# Side-chain swaps in a minibinder against an SCP2 domain-containing protein

The target was an SCP2 domain-containing protein from Oceanospirillales.

Target sequence: MSEAITVSRVIEKLSSRFIAKNSVDINSTYQFQLHDAEDFYFTIANQSLLVETGNHSDPDITLILDSETFIRVVTGEQDGMSAFLKGQLRAEGNVMLATKLGKFFSKEKQS

Starting binder: SAADEALIDHLEELAEMAQRERRKMAREGVDPELRGFISVMLRYVEEQADELERRIGGGNPRVKRIRRRARRVKRKLDAQ

Backbone model:
């Protein structure tokens, strides 16, 4: 039986999957508002990632989506631009940041 | 239908966002990557508006306004 939501597991593993070299010159806070899970945000600065639950007071971009879309975009299964254009995620703020989500995190391989 | 109304709402939001970003670039200077992103967005809006008119029949005033707005924003963006 599969669990319906694995967002908290993805959040816990974000640091281990973070590709620091793809974040050169990135200094941004991504706020996530998930329809079916807790809100959280992460901050990328100095090629480092910090993840916090809750809401940031001044994010550079706010992404509104469901947990399934979030997982697909951060794992690279779905292009962020495609999700945005199709309305599967809504972006407020610097919308170009939404298209970069997939490049910051590696895919996990199962064998 | 409710799905059509949701799509119209979404295309309206995309067109408004494109307009805001174009106006910001006119004031503050053109960012080529953002210009390219907005161009792709506007092309998508026009394509979806055209498809909506074929599917639901012509004459929907919201869809007509969305298409006109997207075309106008694209013209102004190309002129910058």
């Amino acid at each position: 039986m599969s669990e319906a939501i694995t967002v908290s597991r993805v959040i816990e593993k974000l640091s281990s999957r973070f590709i620091a070299k793809n974040s050169v010159d990135i200094n941004s806070t991504y706020q996530f508002q998930l329809h079916d899970a807790e809100d959280f945000y992460f901050t990328i600065a100095n090629q480092s990632l910090l993840v916090e639950t809750g809401n940031h007071s001044d994010p550079d971009i706010t992404l509104i989506l469901d947990s399934e879309t979030f997982i697909r975009v951060v794992t690279g299964e779905q292009d962020g631009m495609s999700a945005f254009l199709k309305g599967q995620l809504r972006a407020e703020g610097n919308v170009m940041l939404a298209t970069k989500l997939g490049k910051f995190f590696s895919k996990e391989k199962q064998s | 239908s409710a799905a059509d109304e949701a799509l119209i709402d979404h295309l309206e939001e995309l067109a408004e966002m494109a307009q805001r970003e174009r106006r910001k670039m006119a004031r503050e200077g053109v960012d080529p990557e953002l210009r390219g992103f907005i161009s792709v967005m506007l092309r998508y809006v026009e394509e979806q508006a055209d498809e909506l008119e074929r599917r639901i029949g012509g004459g929907n005033p919201r869809v007509k306004r969305i298409r006109r707005r997207a075309r106008r924003v694209k013209r102004k963006l190309d002129a910058q």

All structures and binding outcomes here were predictions, with no experimental measurements behind them.

## L14N

With L14N, computed binding went down sharply from the starting design. L14, on the binder's first helix, had rested against target F84, and the mutant could not be placed reliably on the target. A small polar amide was probably a poor partner for that aromatic ring.

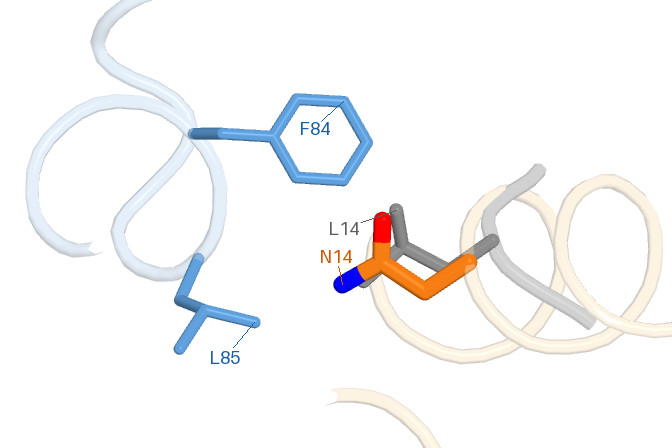
L14N beside target F84 and L85, with the old side chain gray, the new one orange and target residues blue. Dashes in these pictures mark polar contacts in a single prediction; the description keeps to bonds found in a majority of the models.

## H10F

The H10F mutant was expected to be a much weaker binder than the start. On the binder's first helix, H10 had touched target G87 and hydrogen-bonded to the backbone of L85 and G87. Phenylalanine's side chain cannot make those bonds, which may explain why no dependable complex emerged.

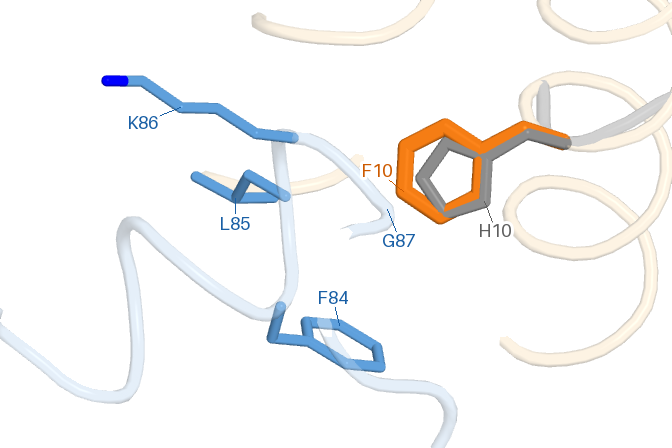
H10F near target F84, L85, K86 and G87, with the mutant overlaid on the earlier pose.

## L14A, V40R and Y44H

Together, L14A, V40R and Y44H gave far lower predicted affinity than the start. Binder L14 had met target F84, while on the second helix V40 had touched target M81, and Y44 had lain against target L85 and hydrogen-bonded to its backbone. The mutant's placement was uncertain. Each swap plausibly weakened a hydrophobic contact, but none could be blamed individually.

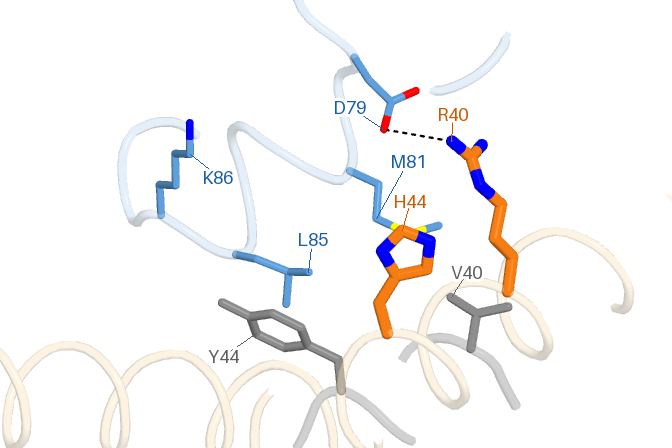
Y44H and V40R with target D79, M81, L85 and K86.

## L14F

Predicted affinity was far lower for L14F than for the start. Leucine's contact with target F84 gave way to an unreliable binding arrangement. Since both asparagine and phenylalanine fared badly, the site seemed to need leucine's size and shape as well as its hydrophobicity.

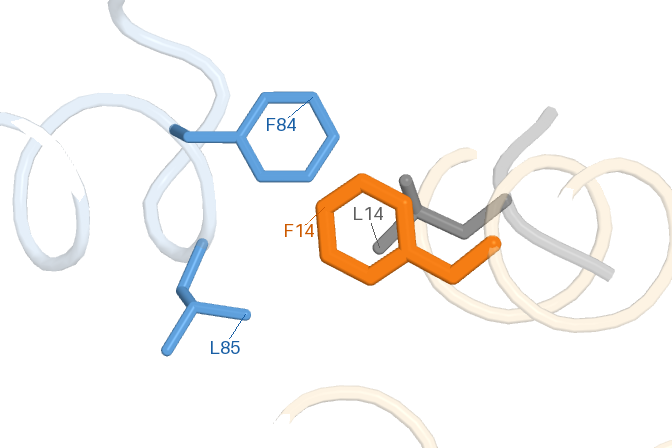
L14F next to target F84 and L85.

## Y44M

Y44M sent computed binding steeply down, leaving the start as the best design so far. Methionine lacks the ring and hydroxyl with which tyrosine had engaged target L85. Either loss could have mattered, but the modelled complex was too uncertain to tell.

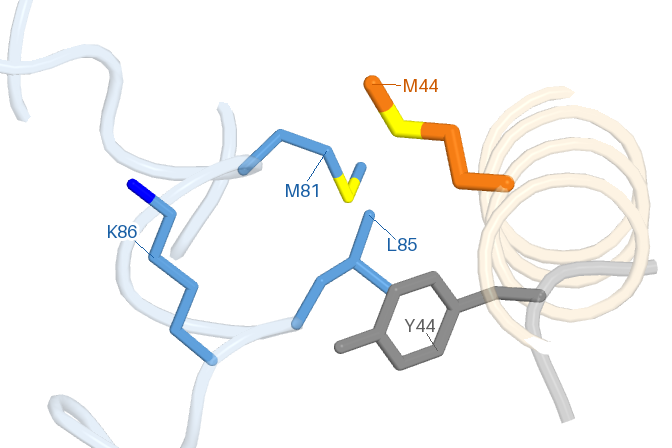
Y44M alongside target M81, L85 and K86.

## E13R, G36D and A49V

Computed binding went up with E13R, G36D and A49V, and all three were carried forward. On the binder's first helix, E13 had formed a salt bridge with target R90, whereas R13 put two positive charges close together. Positions 36 and 49, on its second helix, had no lasting target contact before or after.

Those local changes did not explain the gain. New contacts elsewhere, binder H10 with target K86 and binder E21 with target V95, may have contributed, but no single swap could be credited.

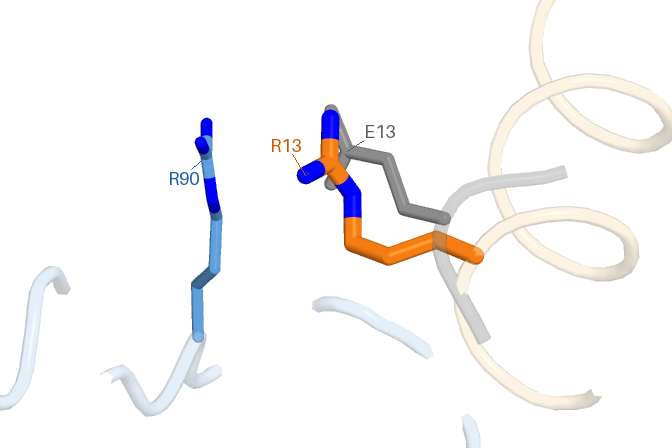
E13R beside target R90.

## H10N

Adding H10N raised predicted affinity and gave a new best design so far. Binder N10 kept the hydrogen bond to the backbone of target L85 but gave up histidine's contacts with K86 and G87. Meanwhile, binder L14 reached target L85. The compact amide perhaps preserved the useful bond while letting the helix settle more snugly.

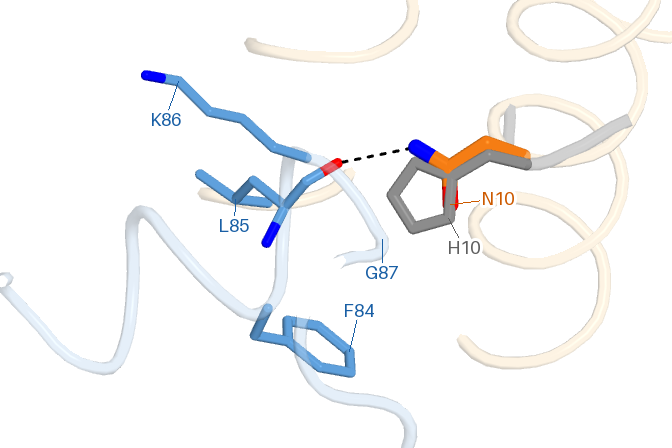
H10N among target F84, L85, K86 and G87.

## M17E

The M17E mutant was expected to be a weaker binder than the best design so far. M17, on the binder's first helix, had nestled against target F84 and V95, whereas glutamate only grazed V95. Burying a carboxylate is costly, so this nonpolar patch probably suited it poorly.

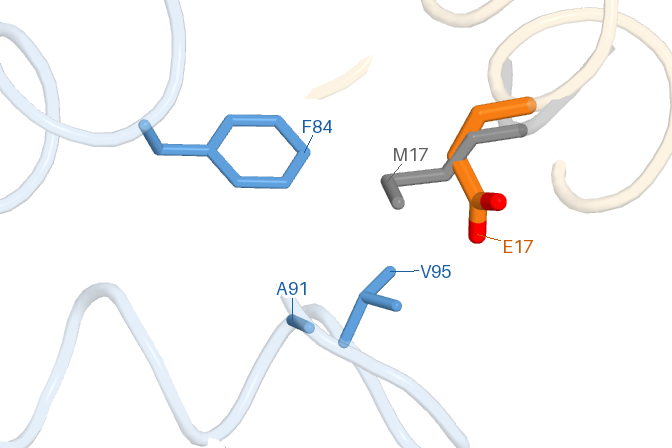
M17E with target F84, A91 and V95.

## R13W, M17F and E33W

Computed binding went down when R13W, M17F and E33W were combined, and none was kept. Binder W13 lay against target F84 and R90, and F17 retained methionine's partners. On the binder's second helix, however, E33 had by then formed a salt bridge with target K103, and W33 found no steady partner.

Elsewhere, binder N10 gained a hydrogen bond to target R90 and binder M41 reached target L85, while binder F37 lost target T99. The losses may have outweighed the gains, though the swaps' effects could not be separated.

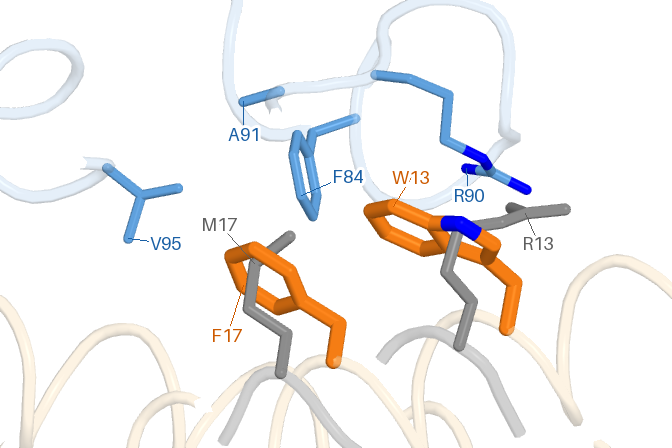
M17F and R13W near target F84, R90, A91 and V95.

## N10S, K24R and L34R

The mutant carrying N10S, K24R and L34R had much lower predicted affinity and was set aside. No trustworthy complex was obtained. Serine may have been too short to reach the backbone of target L85, or arginine may have disrupted the contact between binder L34 and target M96. Binder K24 had made no persistent contact, though its swap could not be ruled out.

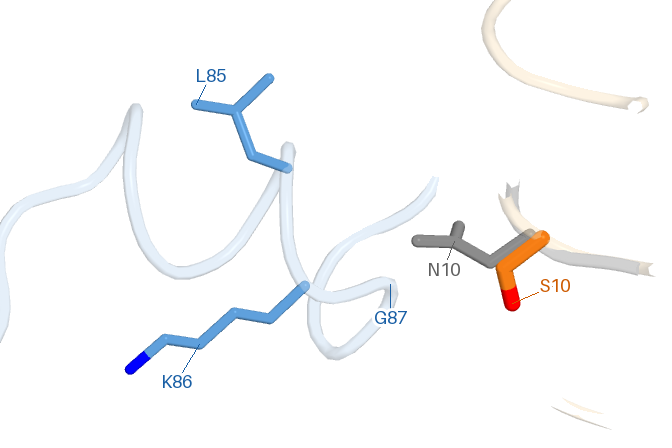
N10S near target L85, K86 and G87, with the mutant superimposed on the earlier pose.

## R13E, E33D and V73L

With R13E, E33D and V73L, computed binding fell far below that of the best design so far. Binder E13 regained its salt bridge with target R90 and touched F84. The shorter D33 lost the bridge to target K103 and only brushed K100, while position 73, on the binder's third helix, stayed out of steady contact. The responsible swap was unclear, but restoring an attractive charge pair had not guaranteed improvement.

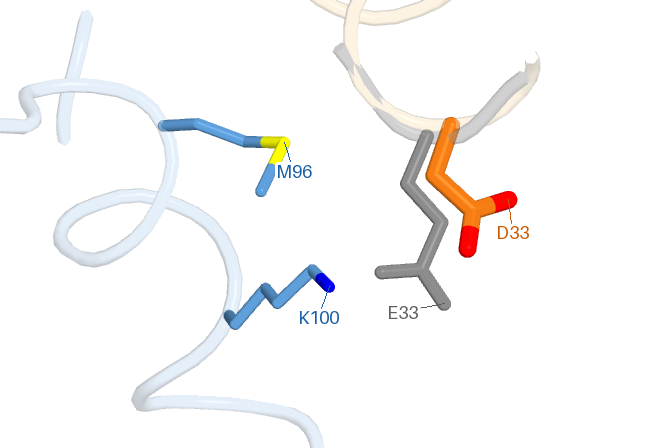
E33D near target M96 and K100, with the old binder overlaid on the new pose.

## E21D

E21D lowered predicted affinity, so glutamate stayed. E21, on the binder's first helix, had leaned on target V95. Aspartate made no lasting contact, and binder M17 lost V95 too. Because the charge was unchanged, the likely cause was shorter reach.

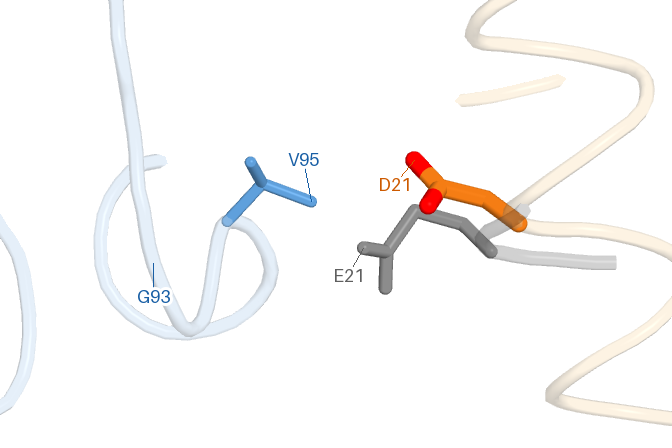
E21D beside target G93 and V95.

## L34H

The L34H mutant was expected to be a stronger binder and became the best design so far. Histidine kept leucine's contact with target M96, and farther along the binder's second helix V40 gained one with target L85. A subtle repositioning of the helix may have helped, since the contact at position 34 did not itself explain the gain.

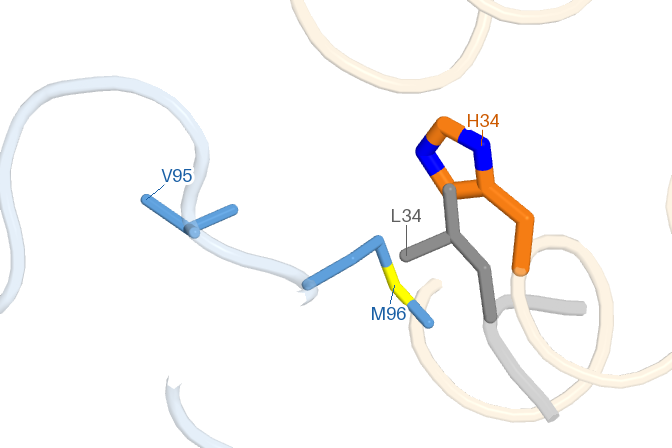
L34H next to target V95 and M96.

## F37L

Computed binding dropped heavily with F37L, which was discarded. From the binder's second helix, F37 had spanned target M81, F84, V95, M96 and T99, whereas leucine reached only M96 and T99. The broad ring apparently joined both sides of this hydrophobic surface in a way the smaller side chain could not.

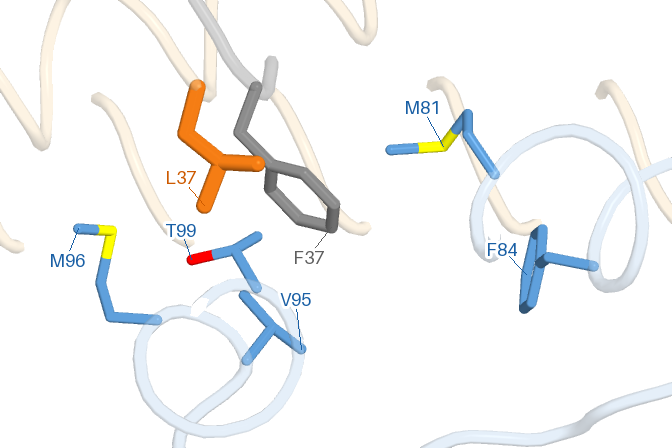
F37L among target M81, F84, V95, M96 and T99.

## N10Y

Predicted affinity was far lower with N10Y, so asparagine remained. Tyrosine hydrogen-bonded to the backbone of target F84 instead of L85 and touched G87. Binder R13, L14 and E33 lost their packing against target R90, L85 and M96, respectively, although E33 gained a salt bridge with target K103. As with phenylalanine here, a large ring may have disturbed how the binder sat.

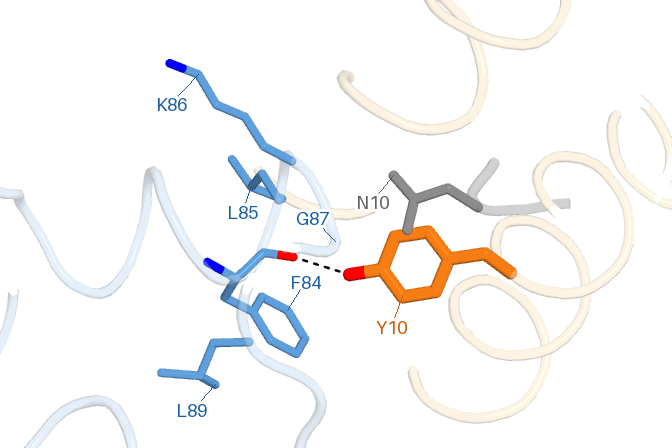
N10Y with target F84, L85, K86, G87 and L89.

## M41I

M41I left computed binding essentially unchanged and was not carried forward. Either side chain reached target F84 from the binder's second helix. Binder V40 lost its contact with target L85 at little apparent cost, which cautioned against crediting that contact alone for the L34H gain.

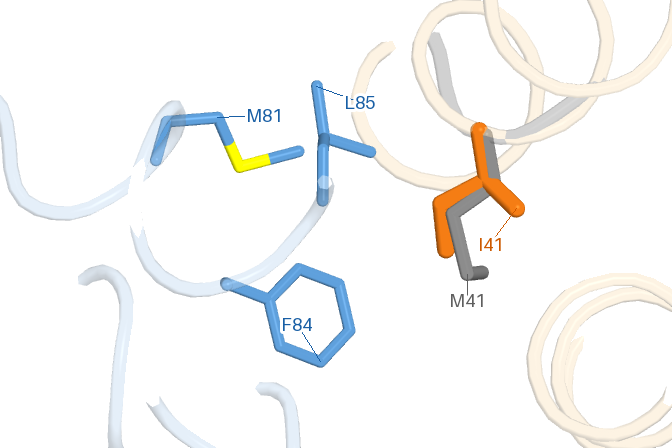
M41I near target M81, F84 and L85.

## The best design and what the target favored

The best design overall carried H10N, E13R, L34H, G36D and A49V. It was expected to be a much stronger binder than the start, and its interface was modelled with confidence.

Final binder: SAADEALIDNLERLAEMAQRERRKMAREGVDPEHRDFISVMLRYVEEQVDELERRIGGGNPRVKRIRRRARRVKRKLDAQ

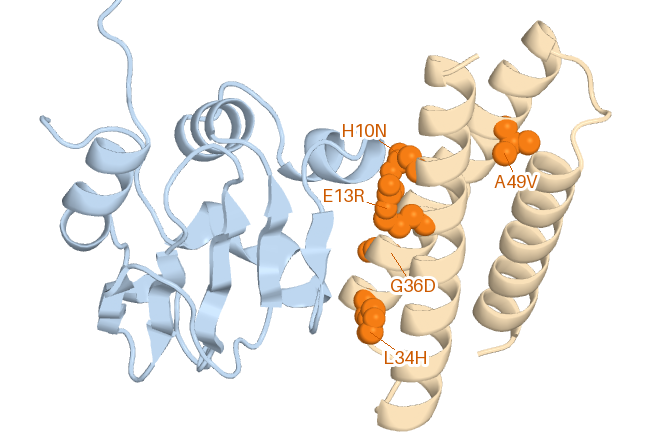
The final complex, with the target pale blue, the binder pale orange and side chains changed from the start as orange spheres.

The predictions favored a binder that covered target M81, F84, L85, V95 and M96 with well-fitted, largely hydrophobic side chains. On the binder, that meant phenylalanine at 37, leucine at 14, methionine at 17 and tyrosine at 44, which ended up touching target L85 without its original hydrogen bond. Position 41 accepted methionine or isoleucine, and histidine was preferred to leucine at 34.

Around that core, they favored asparagine at binder position 10, bonded to the backbone of target L85, and glutamate's reach at 21. Binder R13 and E33 were supported only by combined swaps. The changes predicted to be worth avoiding were phenylalanine or tyrosine at 10, a polar or bulkier residue at 14, a negative charge at 17, a shorter side chain at 21, and loss of the ring at 37 or 44.